Mutating a minibinder against a plasmid stabilization protein

The target is the plasmid stabilization system protein from Hyphomicrobiales.

Target sequence: MTKVTLSREAIEDLVRIGDYIFPSNPVRADTFVTELESKCLQLAKMPLAFSKVPHSSAAHIRRRPHGSYLIFYEILDAELVVLRILHGAQDYESILFPDD

Starting binder sequence: MSYLEQVEEIIEELKEFKREDPNAKLPLSELISYYERLKKLGKENPDDEEVQEKLKEGVEKYKGMAKGLKLVLAYVRGDPYVLTPDN

Computed backbone of the complex, before any changes:
């Protein structure tokens, strides 16, 4: 069974997303973060289902959309690591590849 | 499980989070005080429908913030966050 782990940065991303929603809708902040976690967990059953990020020359980073957000992950041996969860309007390529 | 029993479990979980937050980054003392007052109200008024609704509201409010508390604690502690069906 493929283990799914959130990176430290992905945990921070989820906290930030929840904090963004919480002032206007505390319950939705919790349910939306839960939805994002569920989508991450589902990747264990279909790790290759989503496209690779085009500019990842040294890593096999893939992205899964959910609403306006993108879940970035990679597969290492028998483990799936969620690297970041970012809004699609962000300059996420600069975040993922800061030296490019 | 009754709402009073759920409030009692919430208090114990918040106390555990407080032990795990040594730098007091979360406002857990205030949350614990709020739920302790709900527990007292529920114990003193076990058959009062308005009191039962207040306990229910407190339980539902905690469900709305519990995920965020767990994430913040994992972040500040630096622990690995492994997803399971119950996370």
């Amino acid at each position: 069974m493929t283990k799914v782990t959130l990176s430290r940065e992905a945990i921070e991303d989820l906290v930030r997303i929840g904090d963004y929603i919480f002032p206007s809708n505390p319950v939705r902040a919790d349910t939306f973060v839960t939805e994002l976690e569920s989508k991450c967990l589902q990747l264990a059953k279909m790790p290759l289902a989503f496209s690779k990020v085009p500019h990842s020359s040294a890593a096999h980073i893939r992205r899964r959309p959910h609403g306006s957000y993108l879940i970035f992950y990679e597969i290492l041996d028998a483990e799936l690591v969620v690297l970041r969860i970012l809004h699609g309007a962000q300059d996420y390529e600069s975040i993922l590849f800061p030296d490019d | 499980m009754s709402y009073l029993e759920q409030v009692e479990e919430i208090i114990e979980e918040l106390k555990e989070f407080k032990r795990e937050d040594p730098n007091a980054k979360l406002p857990l003392s205030e949350l614990i005080s709020y739920y302790e007052r709900l527990k007292k109200l529920g114990k003193e008024n076990p058959d009062d429908e308005e009191v039962q609704e207040k306990l229910k509201e407190g339980v539902e409010k905690y469900k709305g913030m519990a995920k965020g508390l767990k994430l913040v604690l994992a972040y500040v502690r630096g622990d690995p966050y492994v997803l399971t069906p119950d996370n």

All structures and binding effects here are computed and would need experimental confirmation.

1. Does the binder mutation Y75L raise binding? Prediction: It does. In helix 3, leucine keeps tyrosine's backbone hydrogen bond to target R8 and its packing against R8, I11 and E12. Binder K67 and L71 newly reach target V33 and V15, respectively, so the smaller side chain may let the helix settle closer. This variant becomes the working design.

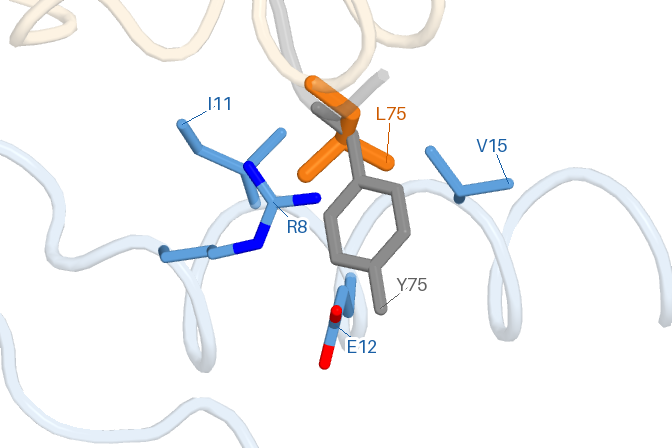
Y75L near target R8, I11, E12 and V15, with the old side chain gray, the new one orange and target residues blue. Each close-up shows one of several predicted models, with close polar atoms joined by dashes; a bond that most other predictions lack is treated as absent in the text.

2. Is the variant with P27G, Y35H, A66Q and G68R a stronger or weaker binder than the working design? Prediction: Stronger. Binder positions 27 and 35 make no lasting target contact. In helix 3, where the old residues only grazed target D30, Q66 gains a backbone hydrogen bond to it, while R68 lies against target V15, G18 and F22 and forms a salt bridge with D19. These contacts plausibly help, though no mutation is isolated. All four are kept.

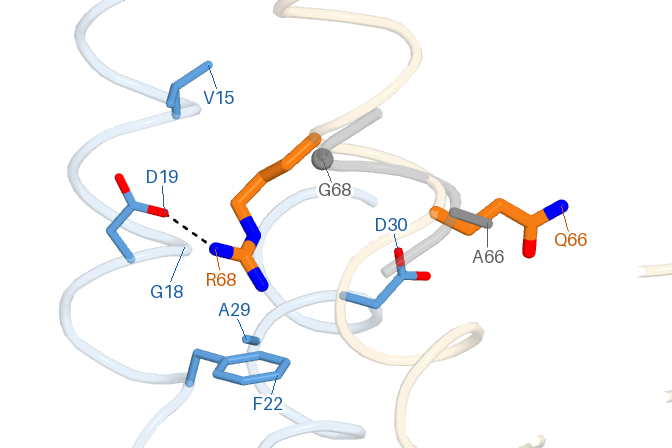
G68R and A66Q with target V15, G18, D19, F22 and D30.

3. Do K63R, M65R, L75V and L83F together raise, lower or preserve binding? Prediction: They lower it sharply. Previously, binder M65 touched target F22, L75 rested on a target helix, and L83 nestled among target V4, L6, E37, C40 and L41. The variant cannot be placed reliably, leaving the cause unresolved, and it is discarded.

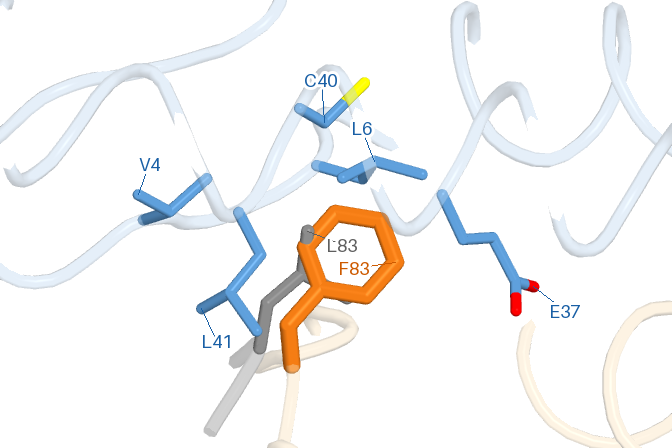
L83F with target V4, L6, E37, C40 and L41.

4. With K67L and Y81Q, would the complex be more or less stable? Prediction: Much less stable. Binder K67 formed a salt bridge with target E37, while Y81 hydrogen-bonded to that glutamate and covered target L6 and I11. Losing the charge and the ring could both matter, but no dependable structure emerges to check this. Neither mutation is kept.

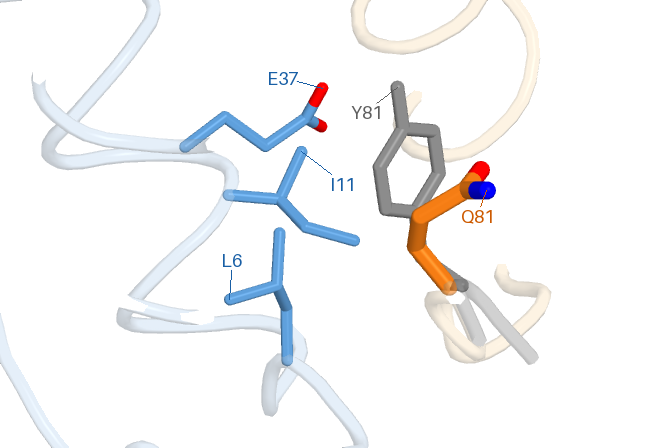
Y81Q with target L6, I11 and E37.

5. True or false: the variant with K25E and P80E binds about as well as the working design? Prediction: False; it binds better. Binder loop position 25 has no steady target contact. Unlike proline, E80 forms a salt bridge with target K3 and touches T5, although it approaches the like-charged target E79. Binder R68 also shifts its packing from target G18 and F22 to D19. Both mutations carry forward.

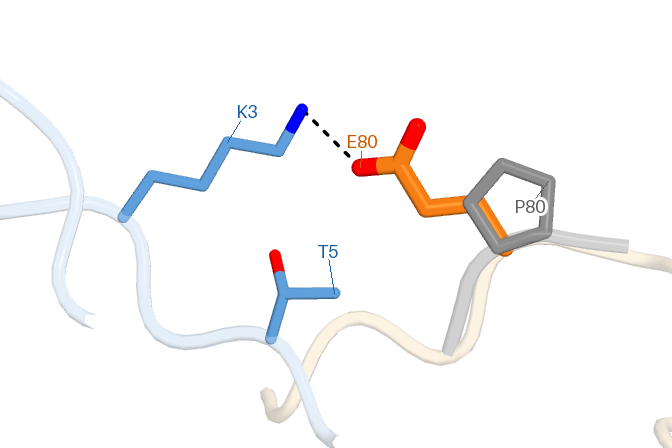
P80E with target K3 and T5.

6. How does the reversal E80P look for binding? Prediction: Unremarkable, with binding about unchanged. The contacts with target K3 and T5 vanish, along with possible repulsion from E79. These effects may cancel, hinting that K25E contributed to the previous gain in a way contacts do not explain. The working design keeps E80.

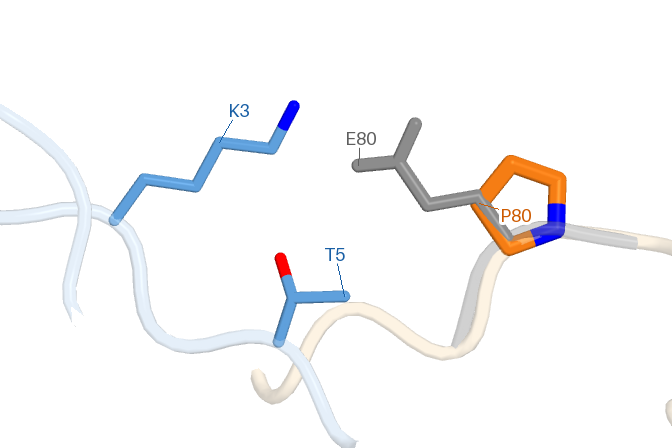
E80P with target K3 and T5.

7. Do G64I and L83Y raise binding? Prediction: They don't; they lower it greatly. Binder G64, in helix 3, skims target F22, P26, V27, A29 and D30, while L83 occupies a largely hydrophobic site. Extra bulk might crowd either place, but the variant has no reliable bound arrangement to show this. It is dropped.

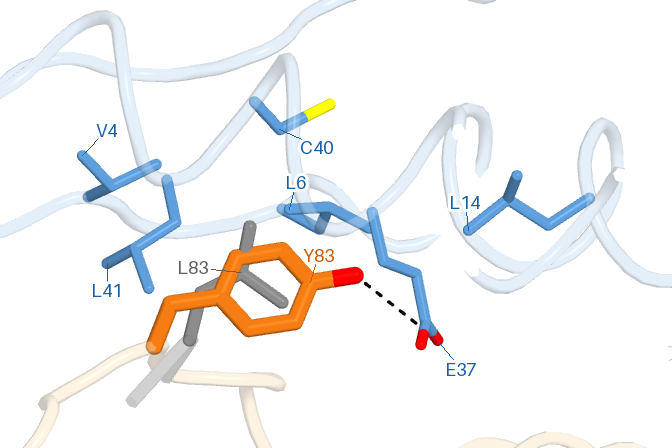
L83Y with target V4, L6, L14, E37, C40 and L41.

8. Is the L83K variant a stronger or weaker binder than the working design? Prediction: Weaker. Lysine retains this loop position's backbone hydrogen bond with target V4 and contact with L41, but loses packing against V4, L6, E37 and C40. Its charge probably suits this greasy site poorly, and a new contact between binder P85 and target A44 does not compensate. L83 stays.

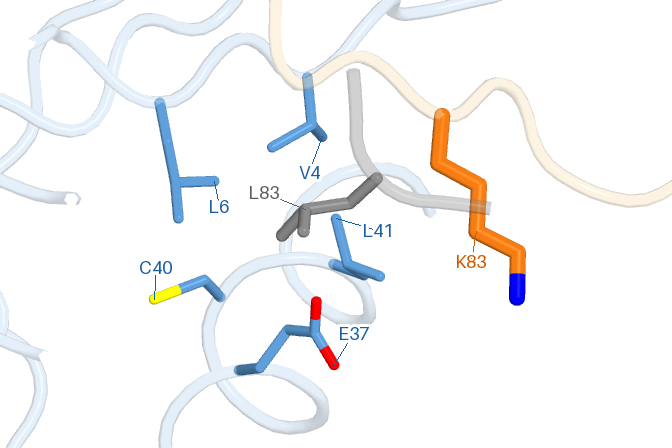
L83K with target V4, L6, E37, C40 and L41.

9. Do Y81T and V82I raise, lower or preserve binding? Prediction: They lower it. Binder T81 still pairs its backbone with target L6 but no longer reaches I11 or E37. Binder I82 touches target K3 as valine did, while E80 loses its salt bridge. The missing tyrosine ring and hydroxyl are a likely cause, though untested alone. The pair is set aside.

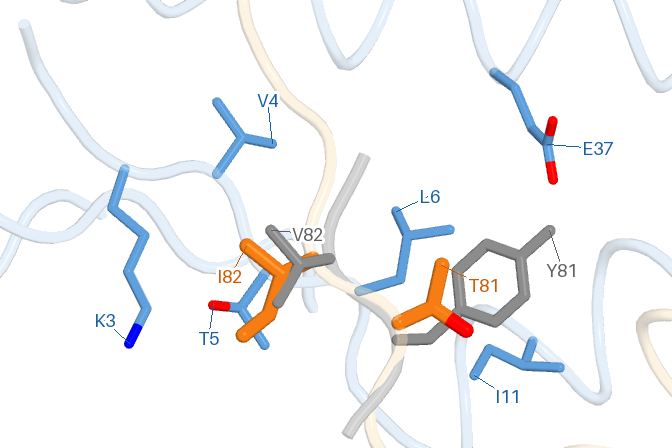
Y81T and V82I with target K3, L6, I11 and E37.

10. If G64K and E80P went into the binder, would the complex be more or less stable? Prediction: Far less stable. K64 only brushes target V27 and D30. Along helix 3, M65 loses contact with target F22, K67 its hydrogen bond to target D30, and R68 its packing against target D19. Since E80P alone was neutral, lysine probably displaces the helix where glycine allowed a close approach. Neither is kept.

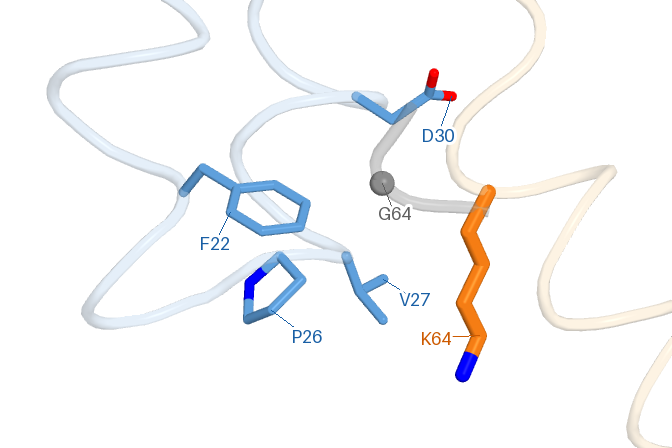
G64K with target F22, P26, V27 and D30.

11. True or false: the variant with E60R, K61L, Y81H and L83S binds about as well as the working design? Prediction: False; it binds far worse. Binder R60 retains contact with target V27, L61 gains packing against target F22, and H81 keeps the hydrogen bonds but loses target I11. S83 gives up most of leucine's packing, and binder P85 leaves target L41. Reduced hydrophobic contact in the loop may be responsible, but no single mutation can be blamed. All are discarded.

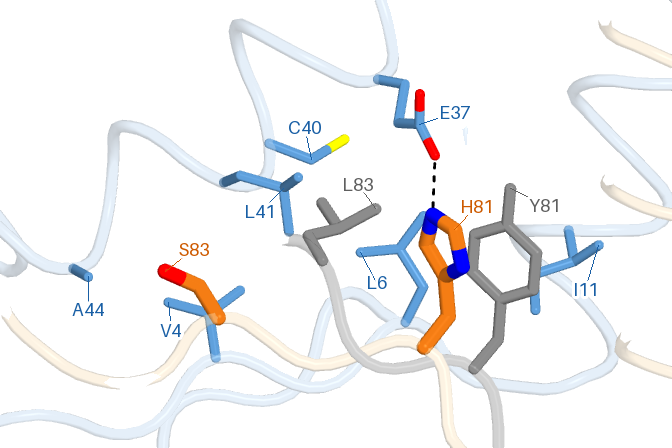
Y81H and L83S with target V4, L6, I11, E37, C40 and L41.

12. How do E80R and N87H look for binding? Prediction: Binding is essentially unchanged. Binder R80 forms a salt bridge with target E79 and a hydrogen bond to T5, but sits near the positive K3. Either charge thus seems to meet both attraction and repulsion here. The binder's terminal residue 87 loses only a glancing contact with target E37. The working design stands.

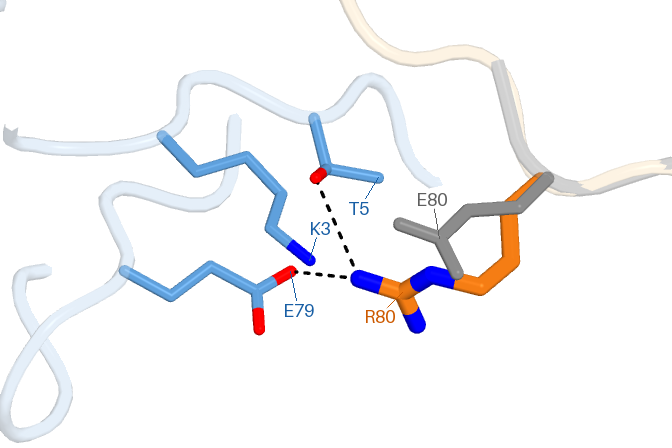
E80R with target K3, T5 and E79.

13. Do K63D and N87I raise binding? Prediction: They don't; they lower it. Binder position 63, in helix 3, loses a faint contact with target V27 and remains near D30, while I87 makes no steady contact. Aspartate might repel target D30, but such marginal contacts explain little. Both mutations are dropped.

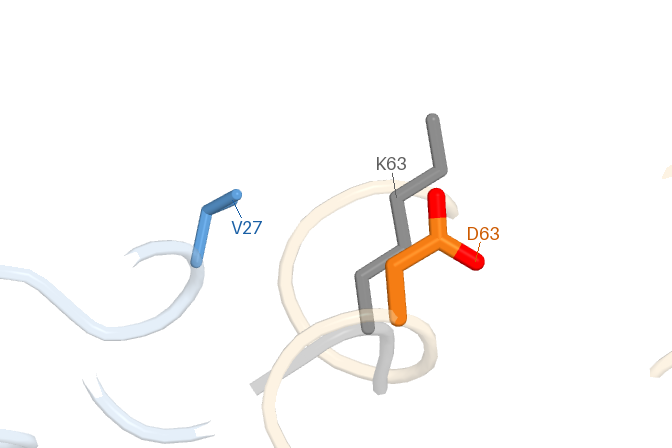
K63D with target V27.

14. Is the variant with G78N and P85E a stronger or weaker binder than the working design? Prediction: Stronger. In the binder's loop, N78 adds a hydrogen bond to target R8 where glycine had no lasting contact, while E85 retains little of proline's packing against target L41. The new bond may outweigh that loss, though the mutations are not separated. Both carry forward.

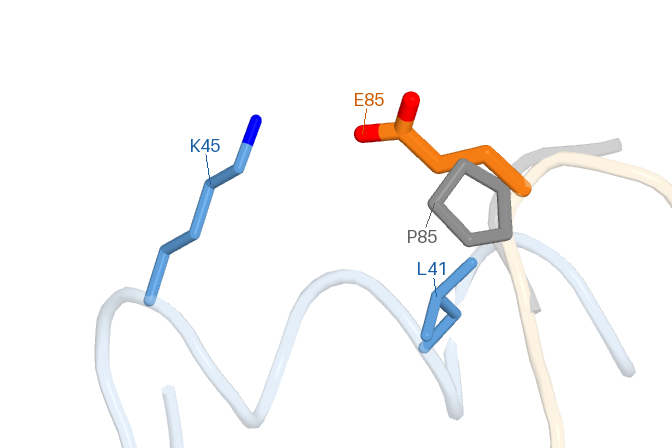
P85E with target L41 and K45.

15. Do L71P, L75F, V82M and L83K raise, lower or preserve binding? Prediction: They lower it severely. No trustworthy bound structure results. L83K was already unfavorable alone, and proline could disrupt helix 3 where L71 rested on target I11, L14 and V15. The effects of the other two mutations are unknown, and none is kept.

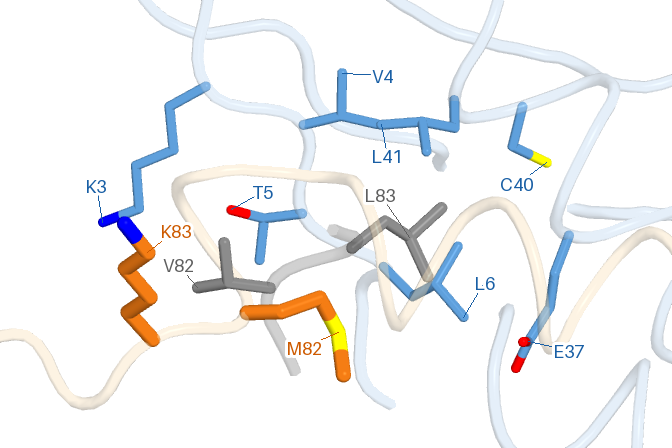
L83K and V82M, laid onto the earlier design's pose, with target K3, V4, L6, E37, C40 and L41.

16. With I10S, would the complex be more or less stable? Prediction: More stable. Binder position 10 lies in helix 1 and makes no steady target contact with either side chain, so the contacts do not explain the gain. The mutation is kept.

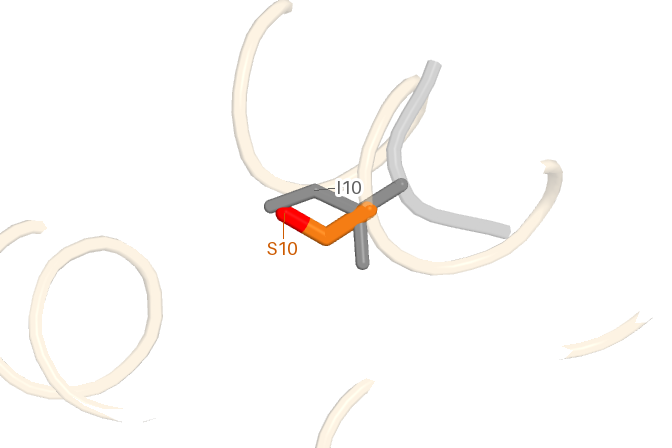
I10S, with no target residue close enough to be drawn.

The best design overall comes from trial 16 and is predicted to bind far better than the start, with a confidently modelled interface. It carries I10S, K25E, P27G, Y35H, A66Q, G68R, L75 in place of Y75, G78N, P80E and P85E.

Final binder sequence: MSYLEQVEESIEELKEFKREDPNAELGLSELISYHERLKKLGKENPDDEEVQEKLKEGVEKYKGMQKRLKLVLALVRNDEYVLTEDN

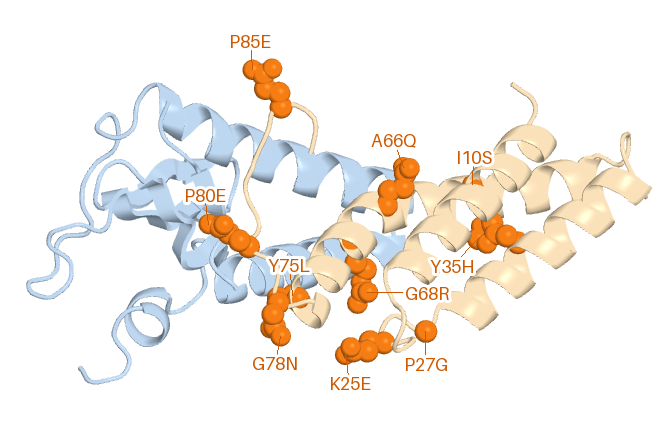
The final complex, with the target pale blue, the binder pale orange and side chains that differ from the start as orange spheres.

The predictions favor a binder that engages this target through helix 3 and the loop after it. On the helix, aliphatic L71, V72 and L75 cover the target patch around I11, L14 and V15. Positive side chains at binder positions 67 and 68 pair with target E37 and D19, while Q66 and K67 make backbone hydrogen bonds to target D30. In the loop, Y81 and L83 pair their backbones with target L6 and V4, but their side chains appear to matter too: tyrosine reaches target I11 and E37, and leucine fills the hydrophobic site by target C40 and L41. A hydrogen-bonding residue at binder position 78 may help, whereas position 80 tolerates either charge or proline.

The predictions argue against lysine at binder position 83 and, by inference, bulk in place of G64. On the less certain evidence of combined mutations, they also discourage aromatic or small polar residues at 83, smaller residues at 81, loss of the charge at 67 and proline within helix 3.